# Tuning an antibody against a putative DNA-binding protein

The target is a putative DNA-binding protein from Alphaproteobacteria.

Target sequence: MPRRQPDALDRLIGRNIRQQRLKRGLSQTELADAIGIRFQQLQKYEKAKNRITASRLYLIARRLDVPFEVMFEG

Starting antibody Fv, with heavy (HC) and light (LC) chains each numbered sequentially: VH: EVQLVQSGAEVKKPGESLKISCKGSGYTFTSFLMHWVRQAPGQRLEWMGSIETNDGEAAYNQKFKDRFVFSLDTSVSTAYLQISSLKAEDTAVYYCARARDQSYDYWGQGTTVTVSS VL: DIQMTQSPSSVSASVGDRVTITCSASQGDNGKLNWYQQKPGKAPKLLIYHDNKLQSGVPSRFSGSGSGTDFTLTISSLQPEDFATYYCQYVYQAYYTFGGGTKLEIK

A model of the two together, with the target as the first chain:
């Protein structure tokens, strides 16, 4: 059974997460801890190695204090 | 105990390049962002940017995105600031600072850079 | 860009005095403000983070107050070792903005 692969939207979301996190001065470890995941999982989201659930993306956007739609902007 | 130790003072001429090191010890180097801060003589502190120590990706203050490059060697827990095409206005003390939750709880001792003809 | 107005630019006071330093940001609503002490020839030292939280190892005579865009550092009983320049730092979204500094001189 072939694995689902991240697509262009997943890469866009990952870039936006990373850009917004760095603008807030948070390390991958700090953001991951704040939302209750391992930093390696966050790193995979930022690099689009894994697809992110909507609920987890919401927690990230809330912690970064950005509107949810920012994560989808190109 | 946490320490950030920077390389020594530099005296340079315009057009030259330099690379400042900042070695962290006493903590997990990759758990915190490293920031760079400049202080020109008699001036306020100025944020230059930050680098993610897990993967080496940097974010720059737009003012410094041209000639300033942040990099890392995580095998020796060291961050670097490279400045190319030095100008007299680059004369300043350059600090590295460990960022913890949007504050700088530890600072390097500073590296004084003097650029003169 | 965010502008930080730190005042006064200098203050002269006696040991035991209460000293108040203020910082105002030109914009921002939920920014965080940090306070640093810098002695001549030395790196800054974190005193107060996130508006009012005392950094470990910092004497309790230092306190921070304020929120939003207007913030205050208070030294409740000035000591001789408090001679230094004090900087605020406002962290809001993509901005890491330092104030102009307040030079504290001990009479």
């Amino acid at each position: 059974m072939p694995r689902r692969q991240p697509d262009a939207l997943d890469r866009l979301i990952g870039r936006n997460i990373r850009q917004q996190r760095l603008k807030r001065g948070l390390s991958q470890t700090e953001l991951a801890d704040a939302i209750g995941i391992r930093f390696q999982q966050l790193q995979k989201y930022e690099k689009a190695k894994n697809r992110i659930t909507a609920s987890r993306l919401y927690l990230i956007a809330r912690r970064l204090d950005v509107p949810f739609e920012v994560m989808f902007e190109g | 105990e946490v320490q950030l130790v920077q390389s020594g003072a530099e005296v340079k001429k315009p057009g030259e390049s330099l690379k400042i090191s900042c070695k962290g010890s006493g903590y997990t180097f990759t758990s915190f962002l490293m920031h760079w801060v400049r202080q020109a003589p008699g001036q306020r502190l100025e944020w230059m940017g930050s680098i993610e120590t897990n993967d080496g990706e940097a974010a720059y203050n737009q003012k410094f995105k041209d000639r300033f490059v942040f990099s890392l060697d995580t095998s020796v827990s060291t961050a670097y600031l490279q400045i190319s095409s030095l100008k007299a206005e680059d004369t300043a003390v350059y600090y590295c600072a460990r960022a913890r939750d949007q504050s700088y709880d530890y600072w390097g001792q500073g590296t004084t850079v003097t650029v003169s003809s | 860009d965010i502008q930080m107005t730190q005042s006064p630019s200098s203050v002269s006071a006696s040991v035991g005095d209460r000293v108040t330093i203020t910082c105002s940001a030109s914009q921002g609503d939920n920014g965080k403000l940090n306070w640093y002490q810098q002695k001549p020839g030395k790196a800054p030292k974190l005193l107060i983070y996130h508006d009012n939280k005392l950094q470990s190892g910092v004497p309790s005579r230092f306190s921070g107050s304020g929120s939003g865009t207007d913030f205050t550092l208070t030294i409740s009983s000035l000591q001789p070792e408090d001679f230094a320049t004090y900087y605020c730092q406002y962290v809001y979204q993509a901005y890491y903005t330092f104030g102009g500094g307040t030079k504290l001189e001990i009479k």

All structures and binding changes described here come from computer prediction, and none from laboratory measurement.

## The heavy chain around target Arg21 and Glu30

HC Glu52 forms a salt bridge with target Arg21, lies against target Gln28 and hydrogen-bonds to its backbone. What does HC E52T do? Predicted binding is greatly reduced, and no reliable bound structure emerges. A short, neutral threonine probably cannot replace those interactions.

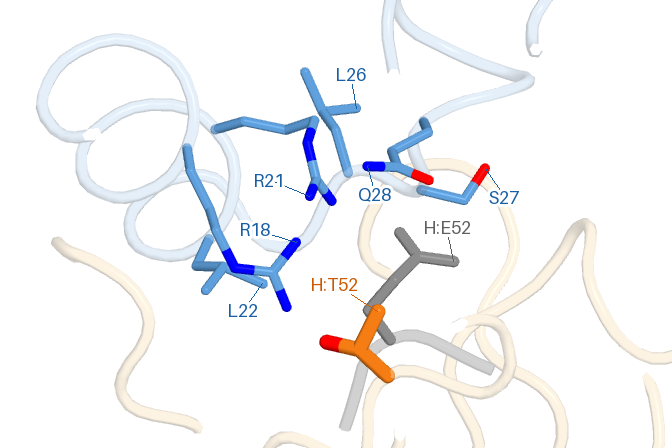
HC E52T near target Arg21 and Gln28, with the old side chain in gray, the new one in orange and target residues in blue. The close-ups each come from a single predicted structure, whose polar contacts are dashed; the text goes by what most predictions agree on, which may be fewer bonds.

What about HC E52D, which keeps the negative charge facing target Arg21? It also ranks far lower, with an uncertain placement. Aspartate is one carbon shorter than glutamate, which suggests that charge needs sufficient reach to be useful here.

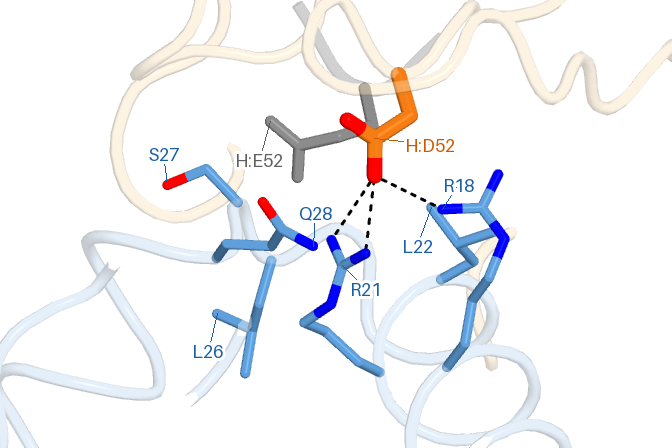
HC E52D beside target Arg18, Arg21 and Gln28.

HC S31N/E52Q keeps the length of HC Glu52 without its charge, and replaces a serine whose backbone hydrogen-bonds to target Ser27. How does the pair fare? It comes out far behind in the prediction, leaving no trustworthy contacts to inspect. Losing the salt bridge is a plausible cause, though the two mutations cannot be judged separately.

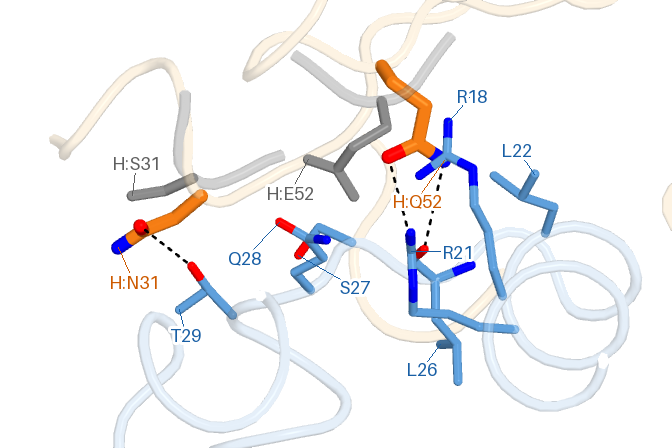
HC S31N/E52Q with target Arg21, Ser27, Gln28 and Thr29.

HC Arg100 only grazes target Glu30. What follows from removing its side chain with HC R100G? The design is a much poorer predicted binder and cannot be placed reliably, so the start remains the baseline. Such a faint contact does not explain the loss. Glycine may make the CDR-H3 loop too flexible.

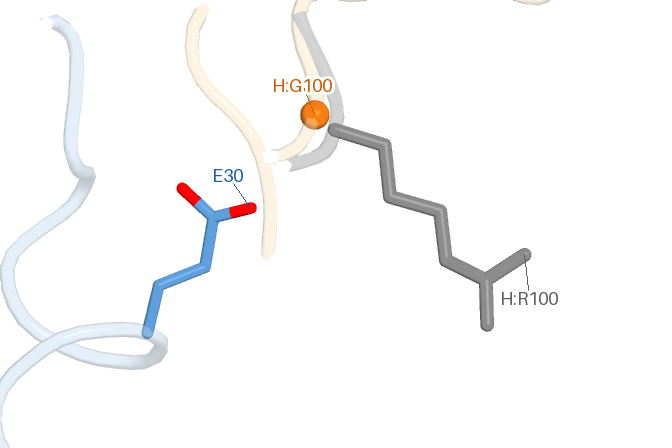
HC R100G next to target Glu30.

## The light chain and the target helix from Arg18 to Lys23

LC Ala94, in CDR-L3, rests against target Lys23. What happens when LC A94G takes away its methyl group? The design ranks far higher and becomes the baseline.

The glycine merely brushes target Leu22 and Lys23, but contacts shift elsewhere. The HC Thr30 backbone gains a hydrogen bond to target Thr29, while HC Glu57 gains a backbone hydrogen bond to target Arg18 and a salt bridge to target Lys47. HC Leu33 and LC Tyr96 both lose contact with target Gly25. Extra room or backbone freedom may let the whole antibody settle differently.

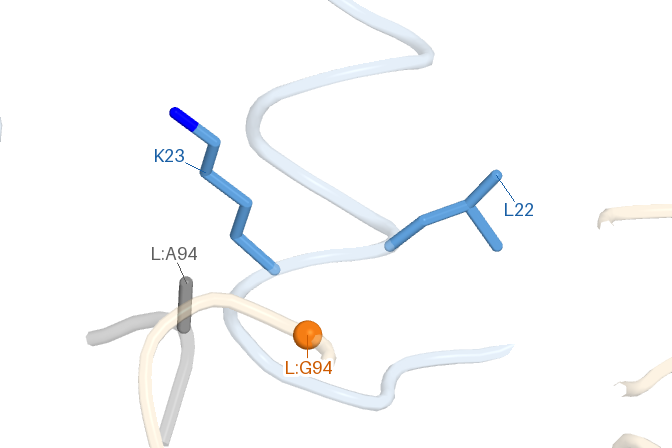
LC A94G with target Leu22 and Lys23.

LC Lys32 has no lasting contact with the target. Does LC K32R make a difference? Predicted binding is essentially unchanged, and the baseline keeps lysine. Arginine finds no steady partner either, although HC Leu33 regains its contact with target Gly25. Exchanging positive residues outside the interface probably alters little.

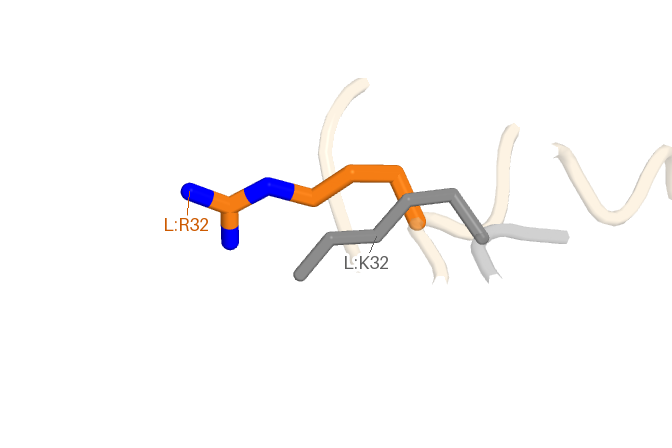
LC K32R, with no target residue close enough to be drawn.

HC Glu57 makes salt bridges with target Arg18 and Lys47, and also meets that arginine through packing and a backbone hydrogen bond. Where does HC E57W rank? About level with the baseline, so it is not kept. Tryptophan lies against target Arg18 without the polar bonds, and HC Asp55 no longer sits near the like-charged target Glu46. Aromatic packing and reduced repulsion may offset what is lost.

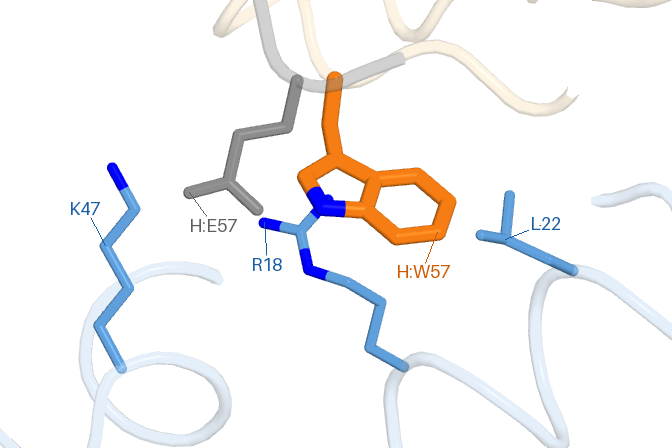
HC E57W near target Arg18, Leu22 and Lys47.

LC Gly94 makes only light contact with target Leu22 and Lys23. What does adding a side chain with LC G94N bring? The design is predicted to bind more weakly, and glycine stays. Asparagine packs against both target residues, so more contact need not mean a better fit. Since glycine also beats alanine, this spot seems to favor close backbone approach or flexibility.

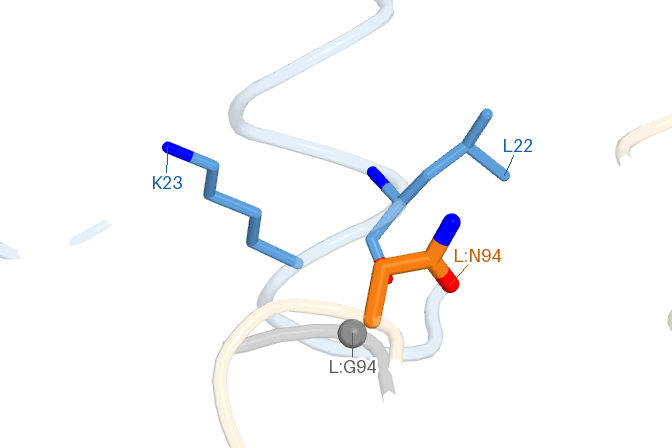
LC G94N beside target Leu22 and Lys23.

## CDR-H1 and CDR-H2 along the target surface

HC Leu33 nestles against target Leu22, Leu26 and Ser27, while HC Glu57 pairs with target Arg18 and Lys47. How does HC L33Y/E57D compare with the baseline? It ranks far lower, and the complex becomes uncertain. Because HC position 57 tolerates tryptophan, crowding by tyrosine is the likelier cause, but this step does not isolate it.

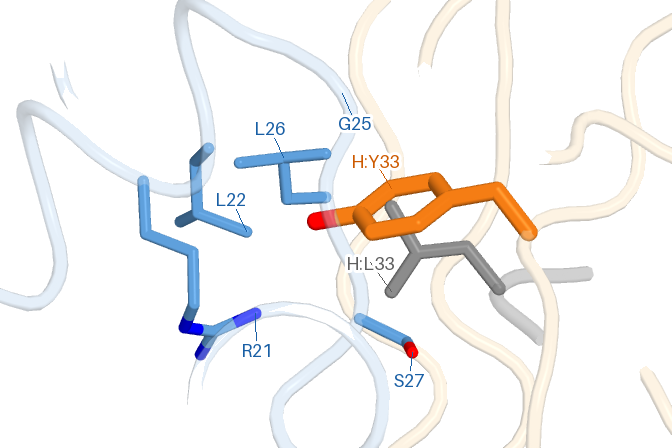
HC L33Y among target Leu22, Gly25, Leu26 and Ser27.

HC Thr30 hydrogen-bonds to target Thr29 through its backbone. What is the effect of HC T30I? Predicted binding is reduced, so threonine stays. Isoleucine reaches target Phe39, but the bond to target Thr29 disappears, as does the backbone bond from HC Glu57 to target Arg18. The new hydrophobic contact may draw the loops out of position.

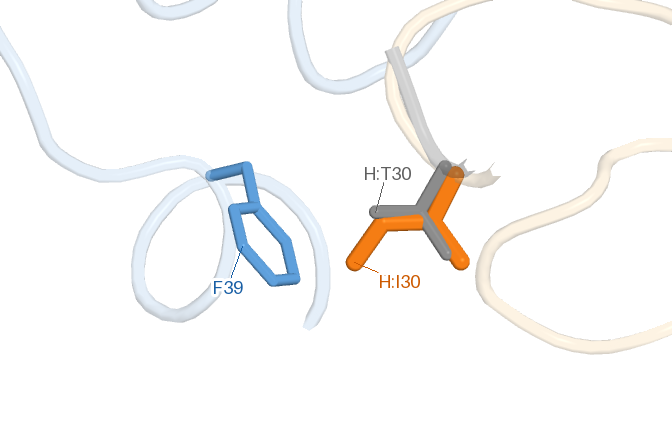
HC T30I with target Phe39.

HC Asn54 hydrogen-bonds to target Thr29 and leans on target Phe39, whereas HC Ala99 has no consistent target partner. What comes of HC N54G/A99N? The pair comes out ahead in the prediction, and both mutations join the baseline.

The HC Gly54 backbone now hydrogen-bonds to target Gln43, which HC Asp55 also touches, and HC Asn99 bonds to the backbone of target Gly25. Glycine may let CDR-H2 approach more closely while asparagine anchors CDR-H3. Either or both could account for the gain.

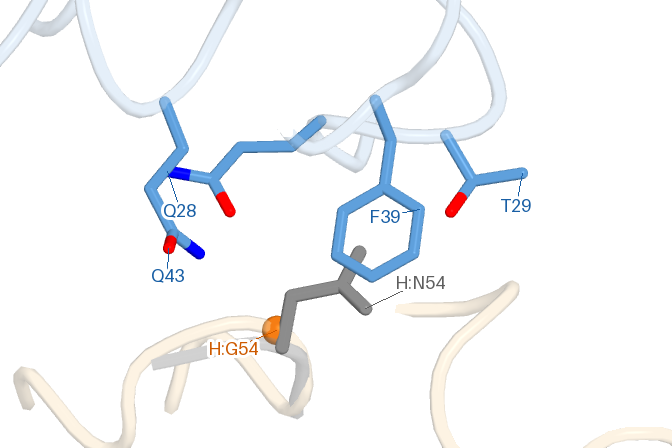
HC N54G near target Gln28, Thr29, Phe39 and Gln43.

## The heavy chain facing target Arg24 and Gln28

HC Gln102 lies against target Arg24. What happens when HC Q102R puts another arginine there? The result is a better predicted binder and the new baseline. HC Arg102 still packs against target Arg24 despite their like charges, and HC Asp55 loses its contact with target Gln43. These contacts do not readily explain the gain, although the flat ends of arginines can stack together.

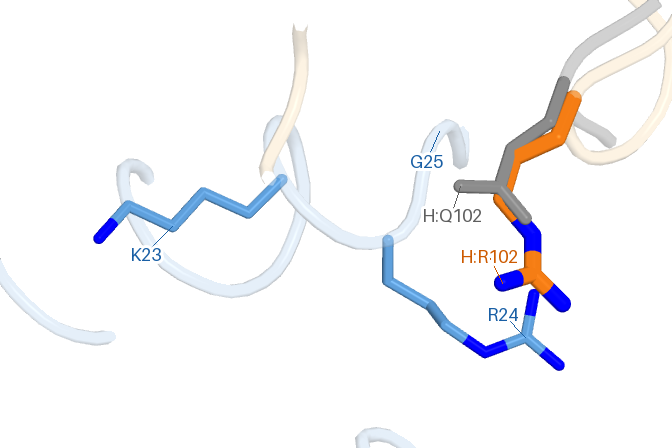
HC Q102R with target Lys23, Arg24 and Gly25.

HC Gly54 holds target Gln43 through a backbone hydrogen bond. How does HC G54E fare? It is predicted to bind much more weakly and is set aside. Glutamate hydrogen-bonds to target Gln28 and Thr29, and HC Glu52 gains a salt bridge with target Arg18. However, the bond to target Gln43 goes, along with those from HC Thr30 to target Thr29 and HC Asp55 to target Gln28. The new side chain appears to take its neighbors' partners.

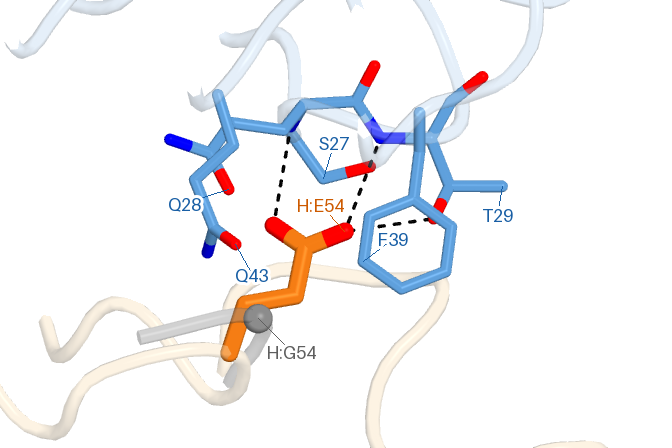
HC G54E beside target Gln28, Thr29 and Gln43.

HC Ser31 contacts target Ser27 and Thr29, and HC Glu52 still engages target Arg21 and Gln28. What if HC S31E/E52S swaps the two residues? The design falls far behind in the prediction, with no dependable bound arrangement. Although the mutations are not separated, this fits the other replacements of HC Glu52: its charge seems to be needed in that particular place.

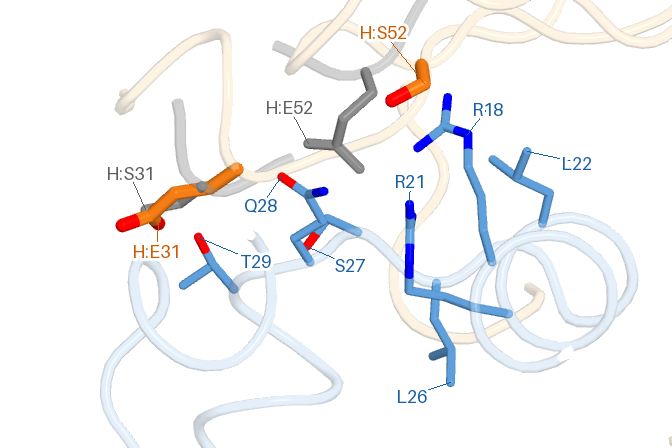
HC S31E/E52S near target Arg21, Ser27, Gln28 and Thr29.

HC Arg102 sits against the positive target Arg24. What does reversing its charge with HC R102D do? Predicted binding is sharply reduced, and arginine stays. Aspartate bonds to the backbone of target Gly25 without pairing with target Arg24, and HC Asp101 loses its packing on target Leu26. Glutamine and arginine both rest on target Arg24, so length may matter more here than opposite charge.

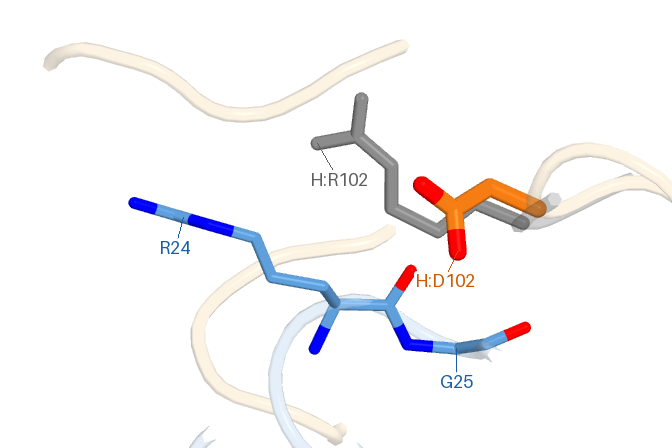
HC R102D with target Arg24 and Gly25.

## The whole interface

The best design combines LC A94G with HC N54G/A99N/Q102R. It ranks far higher than the start, and its interface is predicted with confidence.

Its sequence: VH: EVQLVQSGAEVKKPGESLKISCKGSGYTFTSFLMHWVRQAPGQRLEWMGSIETGDGEAAYNQKFKDRFVFSLDTSVSTAYLQISSLKAEDTAVYYCARNRDRSYDYWGQGTTVTVSS VL: DIQMTQSPSSVSASVGDRVTITCSASQGDNGKLNWYQQKPGKAPKLLIYHDNKLQSGVPSRFSGSGSGTDFTLTISSLQPEDFATYYCQYVYQGYYTFGGGTKLEIK

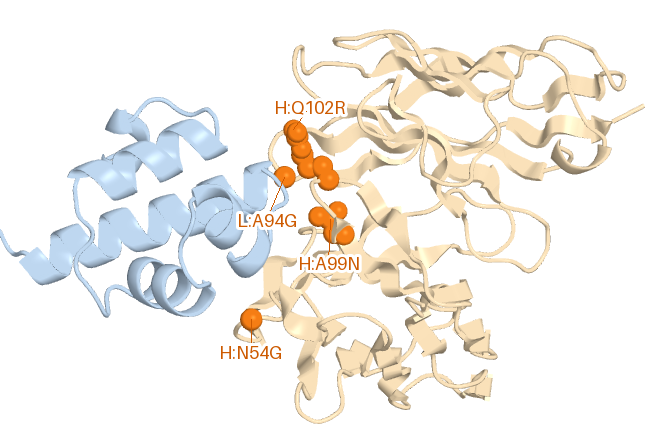
The final complex, with the target in pale blue, the antibody in pale orange and side chains that differ from the start as orange spheres.

The predictions favor an acidic CDR-H2 facing the target's positive residues. HC Glu52 pairs with target Arg21 and appears to need both its length and its charge. HC Asp55 and Glu57 meet target Arg18 and Lys47, though HC position 57 also accepts tryptophan.

In CDR-H1, they favor backbone hydrogen bonds from HC Thr30 and Ser31, with the medium-sized, hydrophobic HC Leu33 on target Leu22 and Leu26. In CDR-H3, the preferred design has polar HC Asn99 bonding to target Gly25, HC Arg100 retained, and acidic HC Asp101 and long HC Arg102 both engaging target Arg24. Glycine suits HC position 54 and LC position 94, whose backbones bond to target Gln43 and Lys23, respectively.

The predictions argue against replacing HC Glu52, adding side chains at those glycines, or introducing HC Ile30, Gly100 or Asp102. With less certainty, they also disfavor a bulky ring at HC position 33.